# Editing a nanobody against RsfS

The target is ribosomal silencing factor RsfS from Pseudomonadota.

Target sequence: MKNPPILAEQQTALAKTTLDDRKAENIVAINLVGKSSMAEAMLIATGTSRTHVLSLAEYTMQALKEAGAQIHGVEGTENGEWVLIDTGDIIVHIFQEEARELYRLDRLWAVNFDEPTDDEQLDLTANL

Starting nanobody, numbered sequentially: QVQLAESGGGLVQAGGSLRLSCAASGRLISLATIGWFRQAPGKERDFVAGIQVLLDNIYYADSVKGRFTITRDNYKNTLYLQMDSLKPEDTAVYYCKGRRLVFSRGGDPDVWGQGTLVTVSS

Modelled complex:
């Protein structure tokens, strides 16, 4: 019997376990099914230093690859303040604490999960 | 760093349609937002339509609602603007603009394409 493809839920669990094993802080998993066409889940985690963030990213990508997931994109490895890993099925964000506060994760998450309104032109200009 | 390139502009008669493309050099997920602005001769650059990339929240300027539609192909990392029922007032250079999700502190988070000309004749 062939193994099933590695699903977004399995990728999320594996990434979460890898991050936890490697001592990432404040790990949050968010279900995006029905809310995003880019991913089924998003993980957010904090590393304690640039080196820790990069190490978290490396171990997470390695674990996902070994389990049969593909890494479609990686951003931010040059400076290690904020690394984004995109598997096509899930998104993993790894921040240093200061970057997580400064980039206003609430702004990334403040996207209204209610139906979009068509009336907020000024907000679009500021955010776009 | 992701770069944007527009195409699909041209000359069309009023009432006609065009589809603009904005091809990203990388994955669209690297952008927080992506959208279209336009600049008519002698005018300031105005917002046309945009999308918040992660959650698919789409916004349109009042002047184009019902006539223009944003779509995207995440596989090709391309944003489209379908423009129907075109009017001479839609004549402008159309620019694709993205806001980078991950960017260096102190850097410009915005990325702009080169622009593509749309001319709507009456």
């Amino acid at each position: 019997m062939k193994n099933p493809p590695i699903l977004a839920e399995q990728q999320t669990a594996l990434a979460k376990t890898t991050l936890d094993d490697r001592k990432a802080e404040n790990i949050v998993a968010i279900n995006l099914v029905g809310k995003s066409s880019m991913a089924e889940a998003m993980l957010i985690a904090t590393g304690t230093s640039r080196t820790h963030v990069l190490s978290l990213a490396e171990y997470t990508m390695q674990a996902l690859k070994e389990a049969g997931a593909q890494i479609h994109g990686v951003e931010g490895t040059e400076n290690g303040e904020w690394v984004l890993i995109d598997t096509g099925d899930i998104i993993v964000h790894i921040f240093q604490e200061e970057a997580r506060e400064l980039y206003r994760l609430d702004r990334l998450w403040a996207v209204n999960f209610d139906e979009p309104t068509d009336d907020e032109q000024l907000d679009l200009t500021a955010n776009l | 760093q992701v770069q944007l390139a527009e195409s699909g502009g041209g000359l069309v008669q009023a009432g006609g349609s065009l589809r603009l493309s904005c091809a990203a050099s990388g994955r669209l997920i690297s952008l927080a937002t992506i959208g279209w602005f336009r600049q008519a001769p002698g005018k300031e650059r105005d917002f046309v339509a945009g999308i918040q990339v992660l959650l698919d929240n789409i916004y349109y300027a009042d002047s184009v609602k019902g006539r223009f539609t944003i779509t995207r192909d995440n596989y090709k990392n391309t944003l489209y603007l379908q423009m129907d029922s075109l009017k001479p007032e839609d004549t402008a250079v159309y620019y694709c603009k993205g806001r980078r999700l991950v960017f260096s502190r102190g850097g410009d988070p915005d990325v702009w394409g080169q622009g593509t000309l749309v001319t709507v004749s009456s």

All structures and binding effects here are computed predictions, with no experimental measurements behind them.

## L101F

The L101F substitution reduces predicted affinity for the target. In the parent sequence, meaning the best design so far, L101 of CDR3 rests against the target's W82 and L84. The mutant cannot be placed reliably on RsfS. Phenylalanine is also hydrophobic, so its larger, rigid ring is the likely problem.

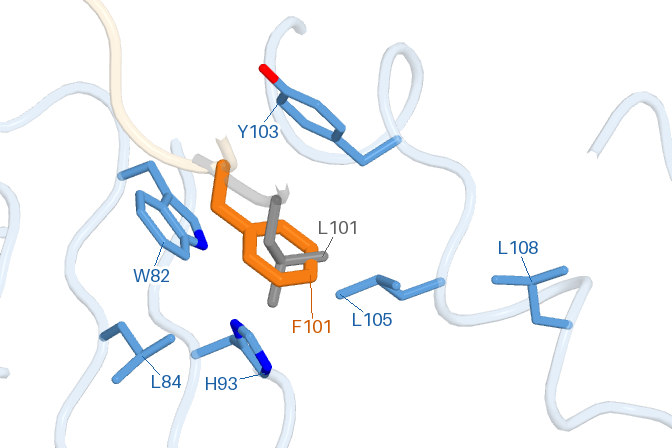
L101F near target W82, L84 and Y103, with the old side chain gray, the new one orange and target residues blue. Dashes in these pictures mark polar contacts in a single prediction; the text follows the consensus of the predictions, so the two can differ.

## T33F+S104Y

Following T33F+S104Y, the nanobody is expected to bind about as strongly as before. In CDR1, T33 hydrogen-bonds to the backbone of target N127 and touches L128, whereas F33 only grazes target L124. In CDR3, Y104 lies against target N79 and E81, where serine merely brushed N79.

Elsewhere, binder R105 gains a salt bridge to target E98, and binder N74 loses its hydrogen bond to target S37. Gains and losses may cancel, and neither edit is kept.

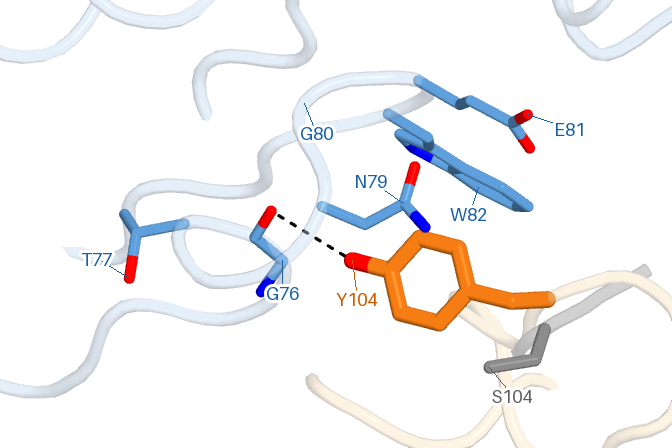
S104Y beside target N79, E81 and W82.

## L101W

What L101W produces is weaker predicted binding. Leucine's contacts with target W82 and L84 give way to an uncertain binding mode. As with phenylalanine, a bulky aromatic seems hard to accommodate against these strand residues, so leucine stays.

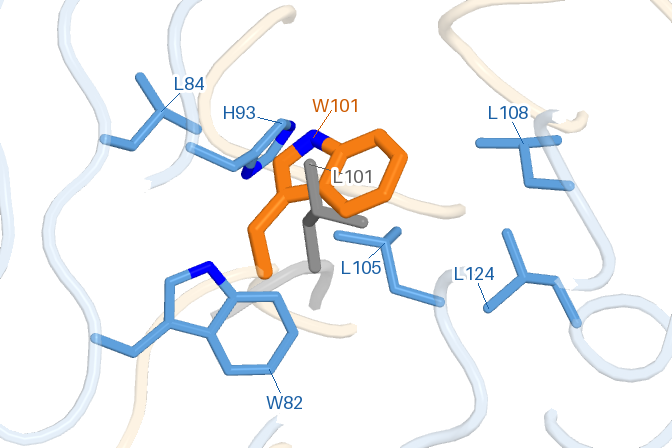
L101W with target W82, L84 and L108.

## L101T

The L101T substitution is roughly neutral for predicted affinity. Threonine keeps leucine's contacts with target W82 and L84, and binder S30 gains a hydrogen bond to target E75. Since a smaller, partly polar residue suffices, fit probably matters more here than maximal hydrophobicity. The parent sequence is unchanged.

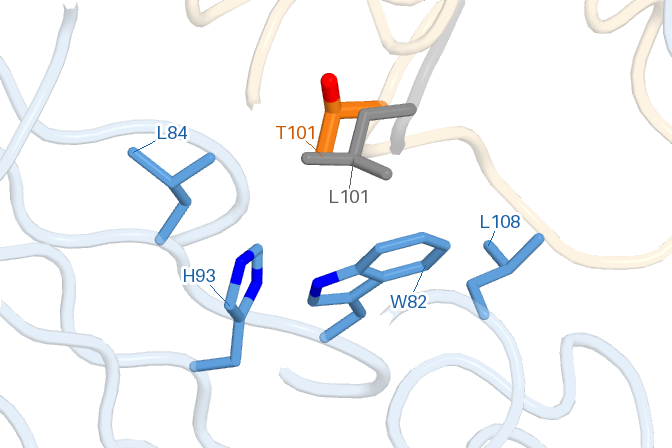
L101T next to target W82 and L84.

## R27G

Following R27G, predicted binding is far weaker. R27 in CDR1 leans on target H72 and forms a salt bridge with target D86. Glycine has no side chain to do either, and the mutant has no dependable modelled placement. Losing the charge pair and loosening the loop could both contribute. Arginine is retained.

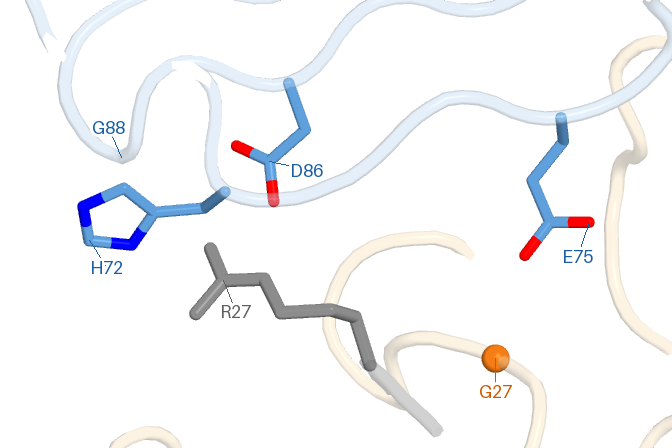
R27G overlaid on the parent's pose, near target H72 and D86.

## I29H+R99K

The predicted result of I29H+R99K is much weaker binding. I29 in CDR1 nestles among target M38, D86 and I91, while R99 in CDR3 only skims target A126 and N127. The mutant's contacts are too uncertain to read. Histidine's ring may fit poorly in isoleucine's place, but the two edits cannot be separated, and both are dropped.

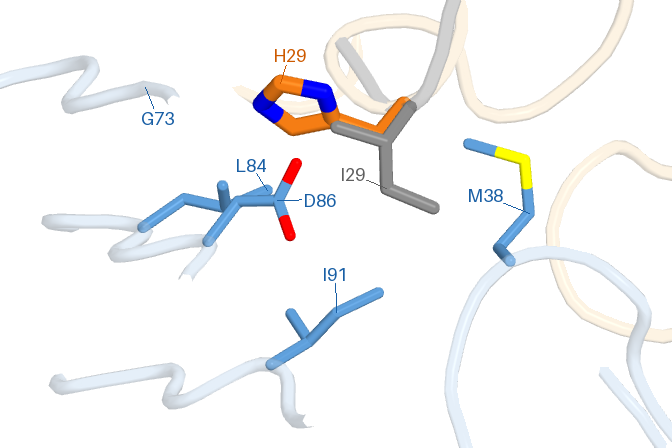
I29H among target M38, D86 and I91.

## D56P

The D56P substitution lowers computed affinity. D56 in CDR2 hydrogen-bonds to both the backbone and side chain of S37, in a target loop. Proline's side chain cannot make those bonds and may also distort CDR2, though the modelled complex is too uncertain to show this. Aspartate stays.

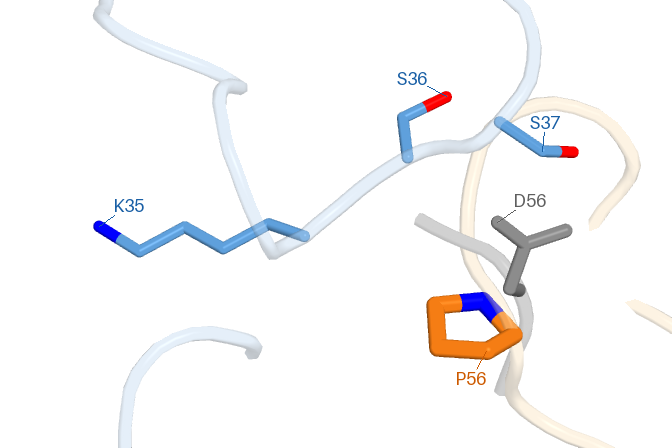
D56P facing target K35, S36 and S37.

## V102P

Following V102P, the nanobody is predicted to bind more strongly. Valine at this CDR3 position touches target E75 and W82, while proline sits against target W82 and Y103. The whole binder shifts: its T33 and F47 trade target L128 for F113, and its Q52 gains a hydrogen bond to the backbone of target W109.

Proline often packs well on aromatic rings and restricts loop motion, and either property could help here. V102P joins the parent sequence.

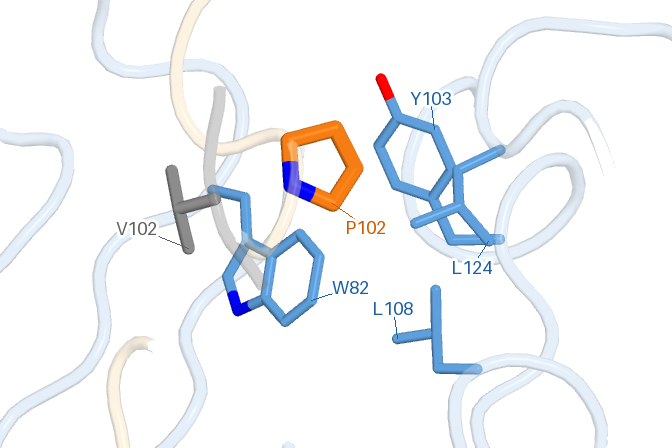
V102P near target W82 and Y103, with the old binder overlaid on the new pose.

## P102F

What P102F produces is weaker modelled binding. Phenylalanine keeps the contact with target W82 but loses target Y103. The binder shifts again, its T33 and F47 returning to target L128 and its Q52 losing the bond to target W109. This reversal suggests that proline's compact shape or backbone constraint matters more than added hydrophobic surface. P102 stays.

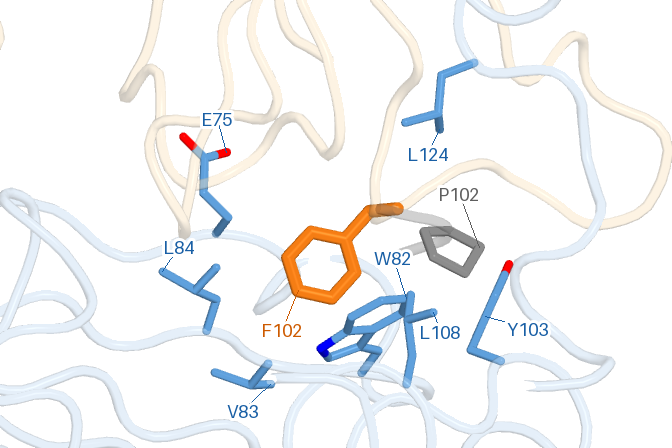
P102F with target E75, W82 and Y103.

## L101W+F103L

The L101W+F103L pair sharply reduces predicted affinity. In the current parent sequence, L101 contacts target W82, L108 and W109, and its CDR3 neighbour F103 covers target E75, G76, W82 and L84. No convincing complex emerges for the mutant, which is discarded. L101W was unfavorable alone in the earlier parent, so this result does not establish what F103L costs.

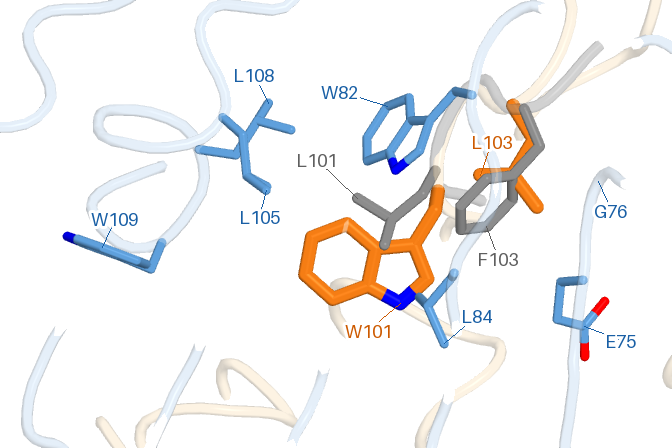
L101W+F103L around target E75, W82, L84 and W109.

## I29S

Following I29S, computed binding is stronger. Isoleucine lay against target M38, D86 and I91. Serine gives up M38, still touches I91 and hydrogen-bonds to D86, against which binder R27 now also packs. A small hydroxyl plausibly suits that carboxylate better than a hydrocarbon does. I29S is carried forward alongside V102P.

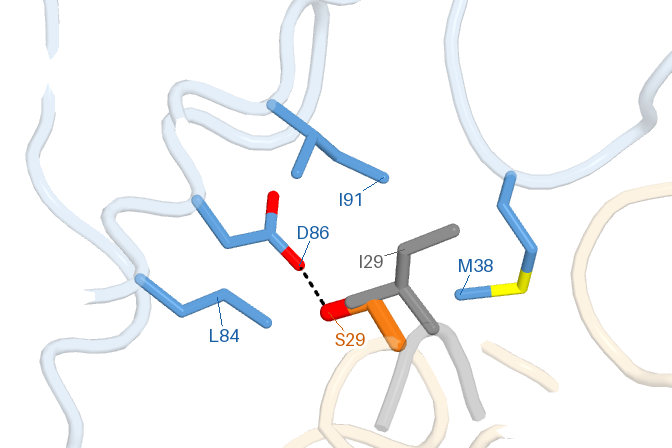
I29S beside target M38, D86 and I91.

## S29R+Y59M

What S29R+Y59M yields is far weaker predicted binding, with no trustworthy placement on the target. In the parent sequence, S29 bonds to target D86 and touches I91, whereas Y59 in CDR2 has no stable contact. Suspicion therefore falls on arginine, which may be too large despite a charge that complements D86. Its effect is not isolated, however, and neither edit is kept.

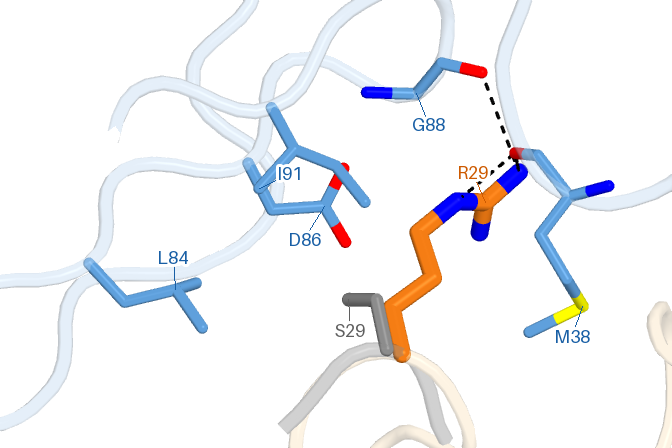
S29R near target M38, D86 and I91.

## S104T+P109L

The S104T+P109L pair enhances predicted affinity. In CDR3, S104 only brushes target N79, E81 and Y103, while threonine, with its extra methyl group, settles against N79. Binder position 109, also in CDR3, makes no lasting target contact as either proline or leucine.

Nearby contacts rearrange: binder P102 moves from target E75 back to Y103, and binder F103 from target Y103 back to E75 and G76. Binder S29 also loses its contact with target I91. Direct packing, a change in loop shape or both could explain the gain, so the edits share the credit and enter the parent sequence together.

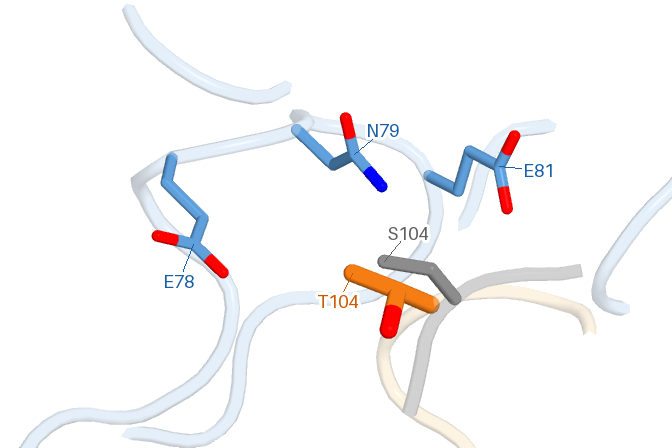
S104T alongside target E78, N79 and E81.

## Y59F

Following Y59F, predicted binding is about as strong as before. Neither ring holds a steady target contact, which may be why the hydroxyl is dispensable. The binder shifts and its Q52 reaches target L124, but with no clear benefit, so tyrosine stays.

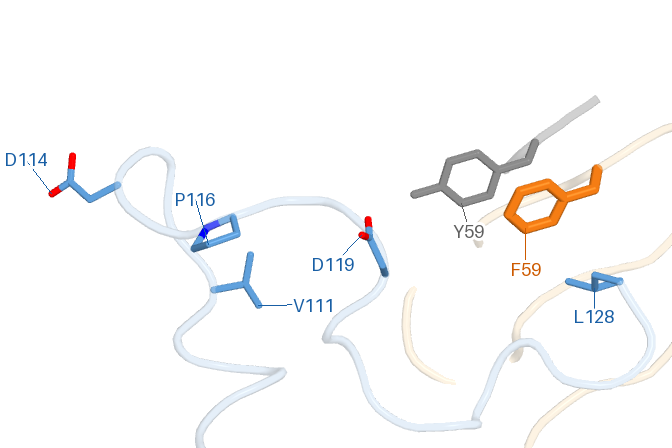
Y59F with target V111, D114 and P116.

## R105W

The R105W edit leaves predicted binding essentially unaltered. R105 in CDR3 forms salt bridges with target E81 and E98, while tryptophan only grazes E81. The contacts do not explain why losing those bridges costs so little. The edit is not adopted.

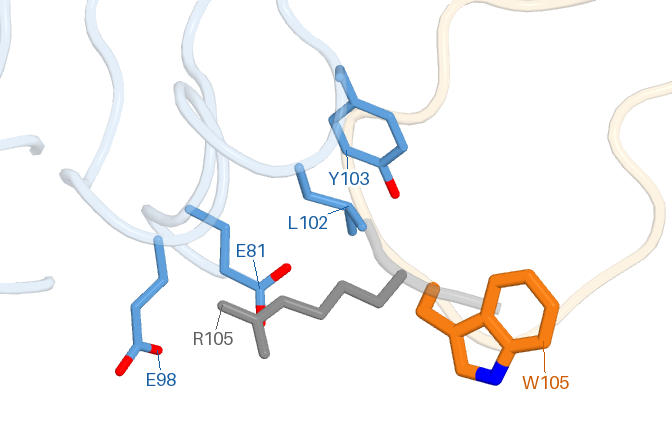
R105W near target E81, E98 and L102.

## The final design

The best design is I29S+V102P+S104T+P109L, with a confidently modelled interface and far stronger predicted binding than the starting nanobody.

Final sequence: QVQLAESGGGLVQAGGSLRLSCAASGRLSSLATIGWFRQAPGKERDFVAGIQVLLDNIYYADSVKGRFTITRDNYKNTLYLQMDSLKPEDTAVYYCKGRRLPFTRGGDLDVWGQGTLVTVSS

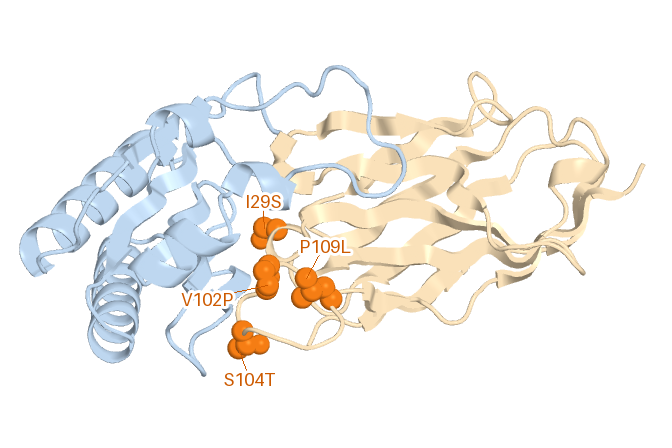
The final complex, with RsfS pale blue, the nanobody pale orange and side chains that differ from the start as orange spheres.

## What RsfS wants from a binder

The predictions favor a CDR3 fitted closely around target W82. That means modest size at binder position 101 (leucine or threonine), proline at 102 against target W82 and Y103, and F103 spread over target E75, G76, W82 and L84. Binder T104, which meets target N79, is favored in combination with L109.

In CDR1, they favor addressing target D86 with a salt bridge from R27 and a hydrogen bond from the small S29. The target's S36 to M38 loop is held by hydrogen bonds from binder D56, R72, N74 and the L54 backbone, although of these only D56 was edited.

The predictions argue against aromatics at binder positions 101 and 102, glycine at 27 and proline at 56. Large residues at 29 also look risky, though they appear only in paired edits. The Y59 hydroxyl and the R105 salt bridges seem to matter much less.